# Side-chain swaps in a minibinder against a thiol:disulfide interchange protein

Target, a thiol:disulfide interchange protein from Chromatiaceae: MTLNRRRFNQFLIGALGASMLPTAGAELVQGQDWRPVDPPQPGDAPGKIEVLEFFSYGCPHCSDLNPLIDAWVKELPADVAFRRVPVSFGRAQWANLSRLYFALDSTDNLGRLNQAVFDALHKERVRLFTKEAIIEWIATQGVDTKAFAEAFDSFDVQTQLSRSDYLVGRYLIDAVPTIAVAGRYVVISQPRKGLPGLLTTADALIAKARAEGAAG

Starting binder, 68 residues: DEEEEEDEEIVDELFRFFYGPDEGAREVMRRAVKQLRKKYKKIKTEDELDEFQFEVMLRVDERRRRRR

A model of the two together, with the target as the first chain:
């Protein structure tokens, strides 16, 4: 070998490097674009790169993000799985909104009504603070209220709520919406990138996870 | 005073949990909290706190939608 890598490195740290800043988005920066999940989480989608959205129906930014996420999910590659994780932050009314999410899912109503719940809270100002208020609203949405109420109180929904609280702790989630990728990366929100920036960074982290073989 | 400290803690929590990327929201939150306090003199239970916080978020969201 005619050139030595040690000699090459001596010349490249100079003032020229300082004057040629990388363009935005050239490379993800730990501590700026994302933070690690430690220890890595195994996820629930074997063989796929799992993306989690930590959210609450009570969160206005989550409401604004939801149409963007719905569109984004439709374009995801087959090797990516997406799942929402509702967050209660230890508050009774937020836990009821998490139960609402899981009960809609267990009664096969989530696909039709997920956006409607956001709209009820944020556009129509329906106060979904208690089980009784939630059931009353559900009755207006063409849902079997007896089946929904049984799901809302079910052991399955309570188990899913407990699992969601556990994941919040494992990912150190302290704000919503928050996106995590592959059980290894949490997107750091940057004000200048807005809500679409969360999804742009998630796309880059999916690519990073794929390159590293970090599927499920 | 004690109410002012409580109100700032409510604003800080809401901002951290739900509005962190939105730096313009903090002052809107302070105004919303102050207005709602005209109706809510004491918050004694977690249910009352959760409802108060949700009312604050609804007012912040309403004001921000008008600017869009």
């Amino acid at each position: 070998m005619t050139l030595n890598r040690r000699r090459f490195n001596q010349f490249l740290i100079g003032a020229l490097g300082a004057s040629m800043l990388p363009t935005a988005g050239a490379e993800l920066v730990q501590g700026q674009d994302w933070r690690p999940v430690d220890p890595p989480q195994p996820g629930d989608a074997p063989g796929k790169i799992e993306v989690l959205e930590f959210f609450s129906y009570g969160c206005p930014h989550c409401s604004d993000l939801n149409p963007l996420i719905d569109a984004w999910v439709k374009e995801l590659p087959a090797d990516v799985a997406f799942r929402r994780v509702p967050v209660s932050f230890g508050r009774a009314q937020w836990a009821n909104l998490s139960r609402l999410y899981f009960a809609l899912d267990s009664t096969d109503n989530l696909g039709r009504l997920n956006q409607a719940v956001f709209d009820a809270l944020h556009k129509e100002r329906v106060r979904l603070f208690t089980k009784e208020a939630i059931i009353e609203w559900i009755a207006t949405q063409g849902v079997d209220t007896k089946a929904f109420a049984e799901a809302f109180d079910s052991f399955d929904v309570q188990t899913q709520l407990s699992r969601s609280d556990y994941l919040v702790g494992r990912y150190l989630i302290d704000a919503v919406p928050t996106i995590a990728v592959a059980g290894r990366y949490v997107v750091i929100s940057q004000p200048r990138k807005g809500l679409p920036g969360l999804l742009t960074t998630a796309d880059a982290l999916i690519a990073k996870a794929r390159a590293e073989g970090a599927a499920g | 005073d004690e109410e002012e400290e409580e109100d700032e803690e409510i604003v800080d929590e809401l901002f951290r949990f739900f509005y962190g990327p939105d730096e313009g929201a903090r002052e809107v939150m302070r105004r919303a909290v102050k207005q709602l306090r005209k109706k809510y003199k004491k918050i004694k239970t977690e249910d009352e706190l959760d409802e108060f916080q949700f009312e604050v978020m609804l007012r912040v969201d309403e004001r921000r939608r008008r600017r869009r």

The site includes the target's Cys59, Pro60 and His61, the aromatic residues Phe89 and Trp94, loops bearing Arg91, Arg125 and Arg127, and the stretches Ile173–Thr178 and Ser189–Pro191. All structures and outcomes here are computed, with nothing measured in the lab. Swaps always refer to the binder. The starting sequence, which the model cannot place reliably on the target, is the first working design.

## Trial 1: E13A/F18M/R64E

The model suggests that E13A/F18M/R64E leaves affinity about where it was. In binder helix 1, Ala13 grazes target Arg91 and Met18 rests against target Pro60. In helix 3, Glu64 hydrogen-bonds to target His61. These contacts bring no clear gain, and the swaps are dropped.

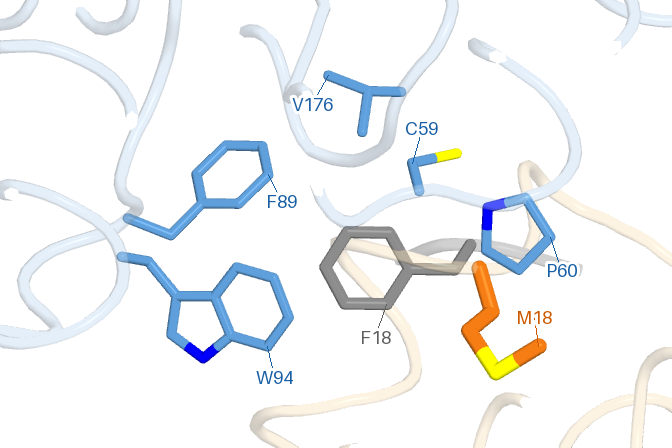
F18M near target Pro60, Phe89 and Trp94, with the old side chain gray, the new one orange and target residues blue. Here and below, any dashes link polar atoms that lie close in one sampled model; the text follows the consensus of the predictions, so the two can differ.

## Trial 2: F18M/R65K

On this prediction, F18M/R65K would make binding no different. Position 18 trades a ring for a flexible hydrophobic chain, and position 65 in helix 3 keeps its positive charge. The binder still has no dependable placement, so neither swap stays.

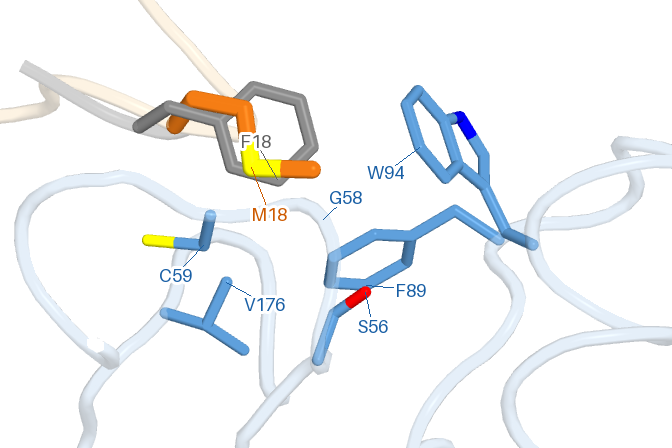
F18M with target Cys59, Phe89, Trp94 and Val176.

## Trial 3: F18M/Y19N/D47H

Scoring F18M/Y19N/D47H suggests better binding, and the binder now has a defined pose. Met18 lies against target Pro60 and His61, its backbone hydrogen-bonding to His61. Asn19, in the following loop, nestles against target Ala175 and Val176, pairs backbone to backbone with Val176, and hydrogen-bonds to His61, Thr178 and the Pro177 backbone. His47 in helix 3 only brushes target Gln93 and Thr130.

A compact amide plausibly fits beside this exposed backbone better than a tyrosine ring, though no variant isolates it. All three swaps enter the working design.

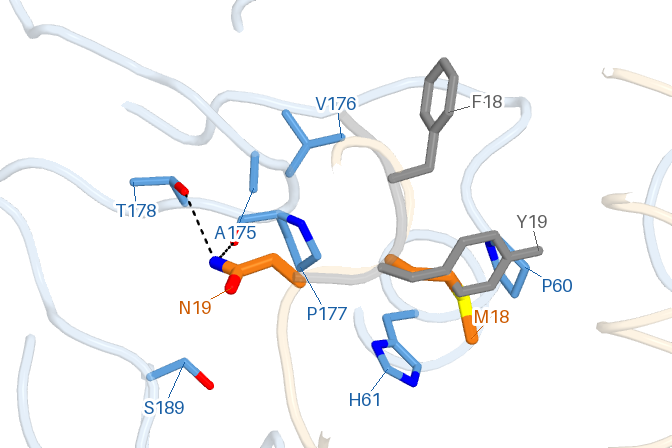
Y19N and F18M by target Pro60, His61 and Ala175–Thr178, with the old binder laid onto the new pose.

## Trial 4: P21Q/L49W/D61S

Against the working design, P21Q/L49W/D61S is predicted to bind far more weakly. Before the swaps, loop residue Pro21 skims target Pro191. In helix 3, Leu49 leans on target Arg91, while Asp61 contacts target Pro60 and hydrogen-bonds to His122. Afterwards the pose is unresolved. A looser loop or a bulky tryptophan could be responsible, and the set is discarded.

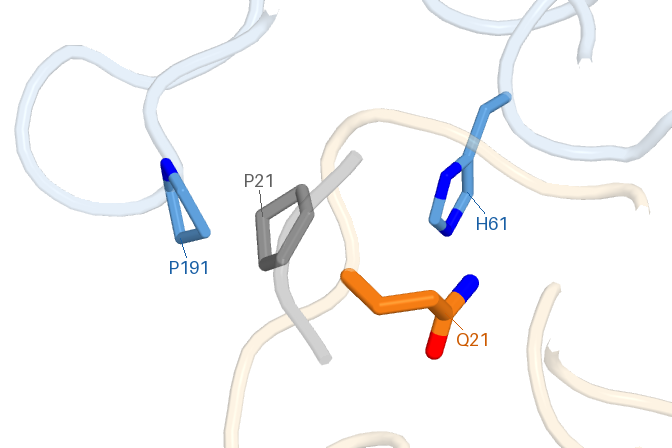
P21Q near target His61 and Pro191.

## Trial 5: F17Y/E55G/E62Q

The model suggests that F17Y/E55G/E62Q leaves affinity far lower, with no reliable pose. Phe17 in helix 1 had nested against target Ser56, Phe89 and Trp94, where an added hydroxyl may not fit. Glu55 and Glu62 in helix 3 had formed salt bridges with target Arg127 and Arg125, respectively, and both lose their charge. Glycine may also weaken the helix. None is kept.

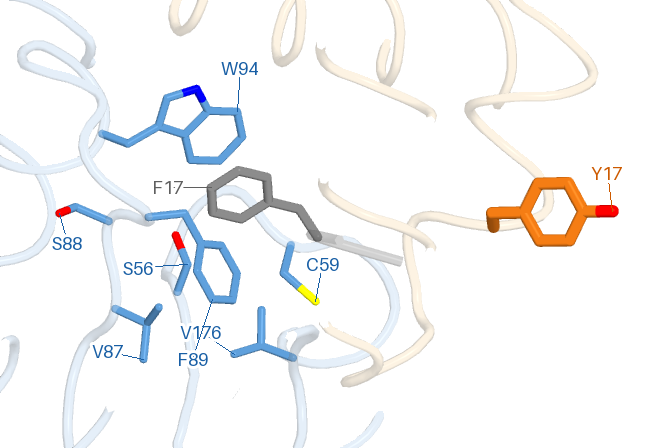
F17Y among target Ser56, Phe89 and Trp94, with the variant laid onto the earlier design's pose.

## Trial 6: N19L/E46I/D61G

On this prediction, N19L/E46I/D61G would make binding much weaker, and the binder's placement becomes uncertain. Leucine lacks the hydrogen-bonding amide that Asn19 presents near target Pro177 and Thr178. In helix 3, isoleucine cannot replace Glu46's salt bridge to target Arg91, and glycine removes the side chain that met target Pro60 and His122. Any of these could matter, and all are dropped.

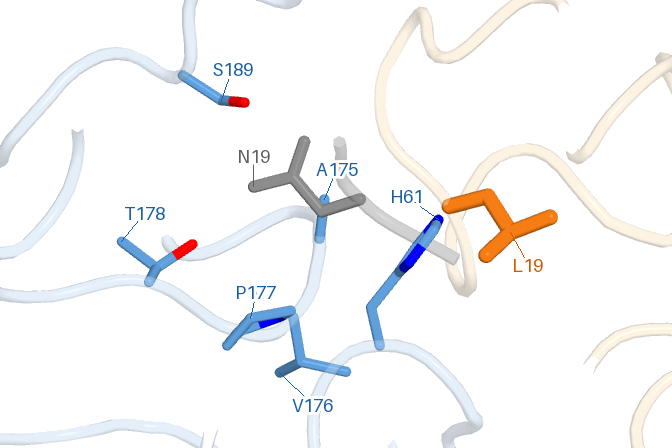
N19L beside target His61 and Ala175–Thr178.

## Trial 7: E13A/Q53I

Scoring E13A/Q53I suggests better binding. Position 13 only grazes target Arg91, before and after. In helix 3, Gln53's hydrogen bond to target Trp94 gives way to Ile53 lying against Arg91, whose long aliphatic stem can suit a hydrophobic neighbor.

Elsewhere, binder Glu9 gains a salt bridge to Arg91, and Phe54 and Leu58 reach target Gly58 and Arg125. Binder Arg16, Met18 and Leu49 lose some packing. The gain may reflect this wider resettling, and both swaps carry forward.

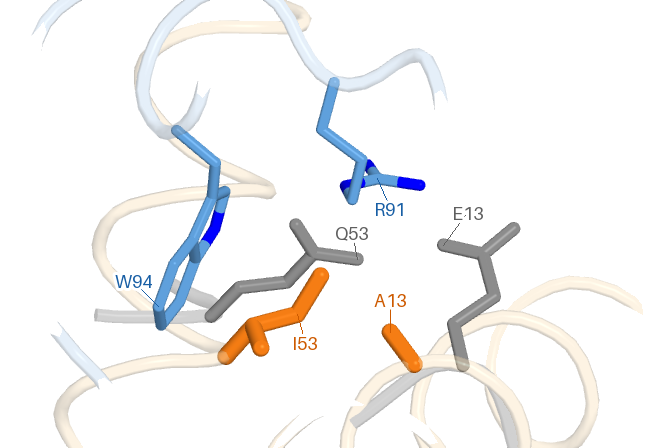
Q53I and E13A with target Arg91 and Trp94.

## Trial 8: L14A/L49I/R64E

The L14A/L49I/R64E variant is predicted to bind tighter than the working design. Position 14 in helix 1 has no lasting target contact either way, and position 49 stays at the fringe of target Arg91. Binder Arg64 had contacted target His61 and formed a salt bridge with target Asp64, whereas Glu64 hydrogen-bonds to His61.

Binder Arg16 and Met18 recover their packing against target Asp174 and His61, and Asn19 hydrogen-bonds to target Thr178. This may outweigh the lost salt bridge. All three swaps stay.

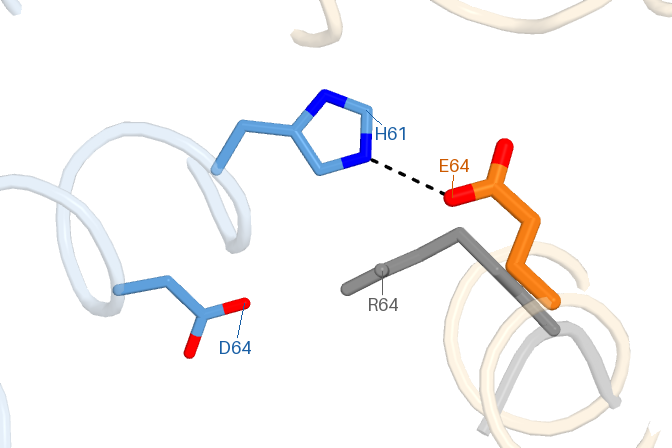
R64E beside target His61 and Asp64.

## Trial 9: R16G/F17W/F54E

The model suggests that R16G/F17W/F54E leaves affinity far lower, and no pose can be trusted. Arg16 in helix 1 had lain against target Phe89 and Asp174, pairing its backbone with Val176. Glycine strips that side chain away, and tryptophan may overfill Phe17's pocket. Phe54 in helix 3 had sat among target Gly58, Trp94, Leu121, His122, Arg127 and Phe129, where burying a charge is probably costly. The swaps are discarded.

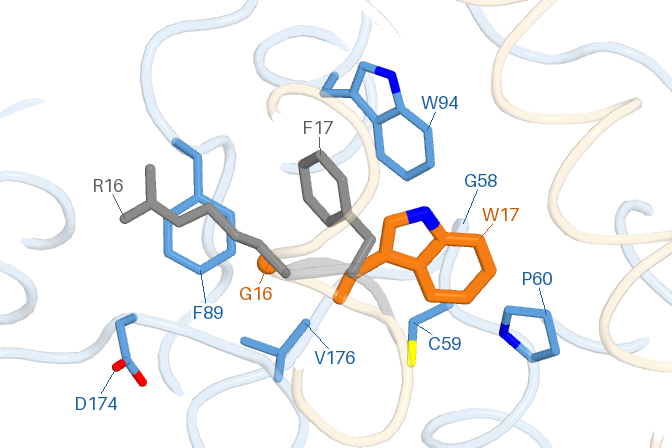
F17W and R16G near target Phe89, Trp94 and Asp174, with the variant laid onto the earlier design's pose.

## Trial 10: G20M/R63E

On this prediction, G20M/R63E would make binding stronger. Gly20 in the loop had skimmed target His61, Ser189 and Pro191, and Met20 skims only His61. Position 63 in helix 3 makes no persistent target contact. These contacts do not explain the gain, so the effect may be indirect: binder Asn19 switches its hydrogen bond from target Thr178 to Ser189, Pro21 settles against Ser189, and Glu62 forms a salt bridge with target Arg125. Both swaps join the working design.

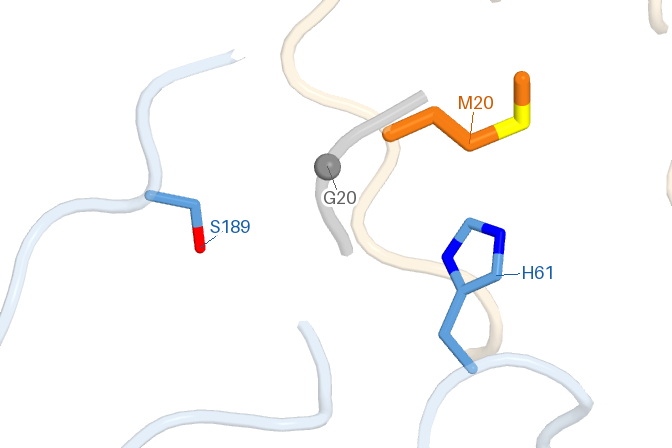
G20M near target His61 and Ser189.

## Trial 11: M18F/N19H/P21G

Scoring M18F/N19H/P21G suggests poorer binding. Phe18 still meets target Pro60 and His61 but lacks Met18's backbone hydrogen bond. His19 keeps contact with target Ala175 while losing the hydrogen bonds to Val176, Pro177 and Ser189. Gly21 only brushes the target's Ser189–Pro191 stretch, where proline sat snugly. Binder Met20 gains packing against target His61 and Leu195, apparently too little to compensate. The set is dropped.

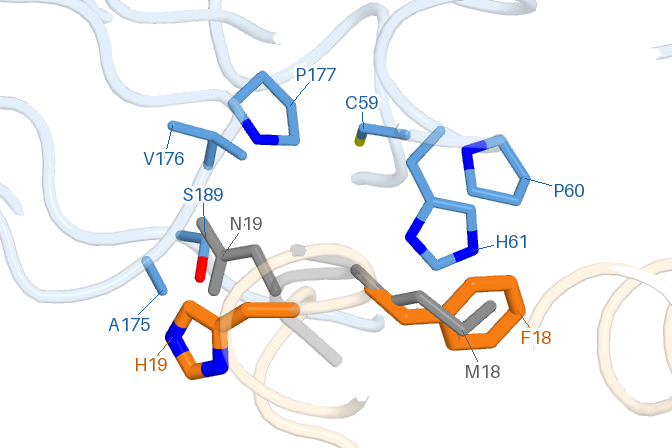
N19H and M18F with target Pro60, His61, Ala175–Pro177 and Ser189.

## Trial 12: E6L/I43L/D61S

The E6L/I43L/D61S variant and the working design are predicted to bind about equally. Position 6 in helix 1 and loop position 43 have no steady target partner. Ser61 preserves Asp61's contact with target Pro60 and removes a negative charge near target Asp64, without evident benefit. The working design stands.

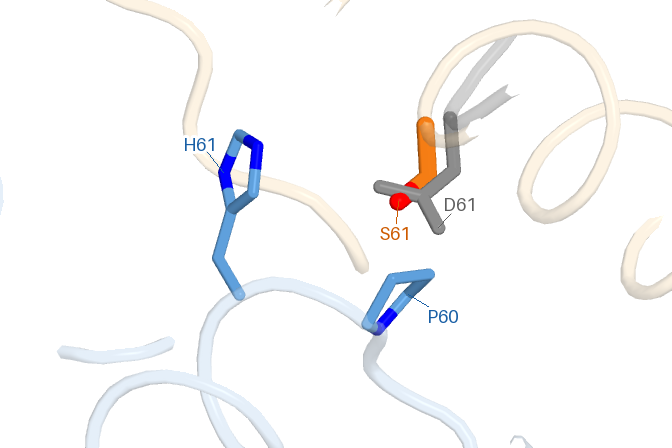
D61S beside target Pro60 and His61.

## Trial 13: R16I/F17P/M57Y

The model suggests that R16I/F17P/M57Y leaves affinity far lower. Ile16 only grazes target Asp174 and Ala175, and the backbone pairing with Val176 passes to Pro17. Proline still touches target Phe89 but gives up Ser56, Ser88 and Trp94, and may distort helix 1. Tyr57 in helix 3 retains methionine's contacts with target Pro60 and Trp94. Binder Met18 and Pro21 also lose contacts, which points toward disruption around the end of helix 1. Nothing carries forward.

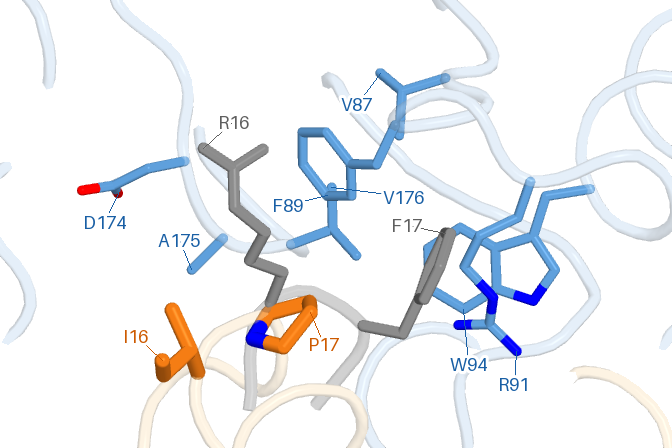
F17P and R16I near target Phe89, Trp94 and Asp174–Val176.

## Trial 14: E6L/D61S

On this prediction, E6L/D61S would make binding essentially no different. Leu6 finds no stable target contact, and Ser61 again rests against target Pro60. Serine's tolerance here hints that P21Q or L49W drove the loss in trial 4, although the surrounding sequence has since changed. Neither swap is adopted.

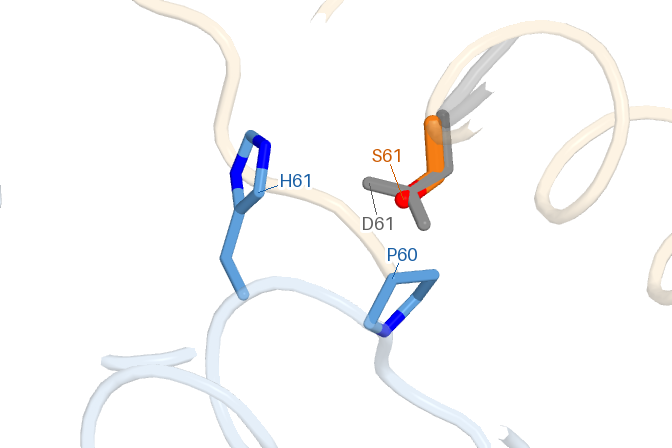
D61S with target Pro60 and His61.

## Trial 15: F17V/E55I/L58F

Scoring F17V/E55I/L58F suggests much poorer binding. Val17 touches target Trp94 and Val176 but no longer reaches Ser56, Ser88 or Phe89, probably underfilling the pocket. Ile55 forfeits the salt bridge to target Arg127, and in the same helix Phe58 contacts target His122 where leucine met Arg125. Binder Asp50, Glu51 and Ile53 gain contacts, while Met18 and Asn19 lose hydrogen bonds. The swaps are dropped.

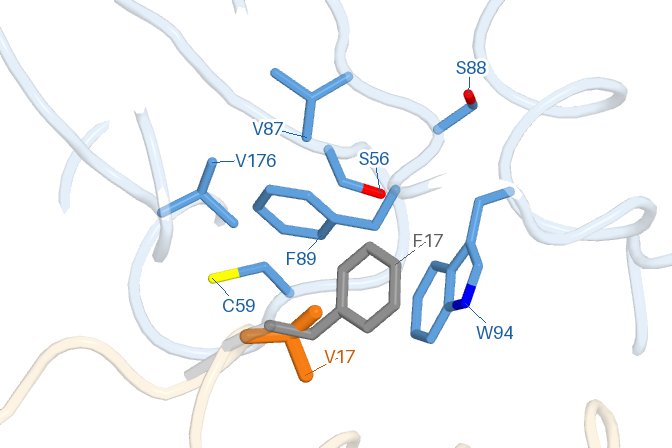
F17V among target Ser56, Ser88, Phe89, Trp94 and Val176.

## The final design

The best design comes from trial 10 and carries E13A/L14A/F18M/Y19N/G20M/D47H/L49I/Q53I/R63E/R64E. It has a confidently modelled interface and is predicted to bind far better than the start.

Final binder: DEEEEEDEEIVDAAFRFMNMPDEGAREVMRRAVKQLRKKYKKIKTEHEIDEFIFEVMLRVDEEERRRR

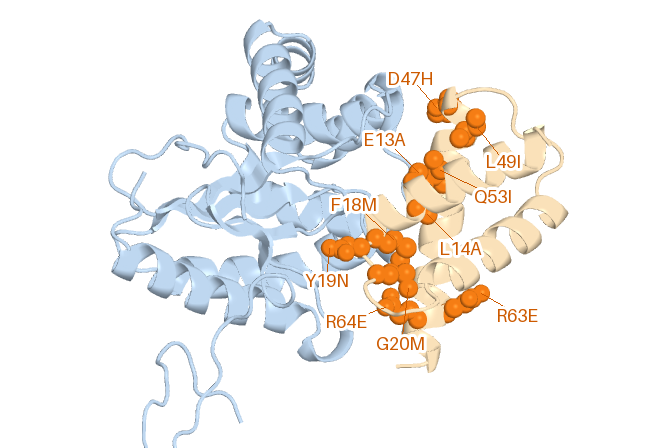
The whole final complex, with the target pale blue, the binder pale orange and side chains that differ from the start as orange spheres.

## What this target wants

The predictions favor a hydrophobic center: binder Phe17 against target Phe89 and Trp94, Phe54 among Trp94, Leu121 and Phe129, and Met57 against Pro60 and Trp94. Beside it, they favor binder Arg16, Met18 and Asn19, whose backbones hydrogen-bond to target Val176 or His61. A compact polar side chain suits position 19, and proline at 21 fits against target Ser189–Pro191.

Around the edge, the modelled interface matches target arginines with acidic binder residues: Glu9, Glu46 and Asp50 for Arg91, Glu51 and Glu55 for Arg127, and Glu62 for Arg125. Binder positions 6, 43 and 61 tolerate some change.

The predictions argue against resizing Phe17, putting a charge at 54, replacing Asn19 with leucine or histidine, removing the acidic partners, or introducing glycine or proline into the contacting helices. Since every swap came with others, these preferences are inferred from groups of changes.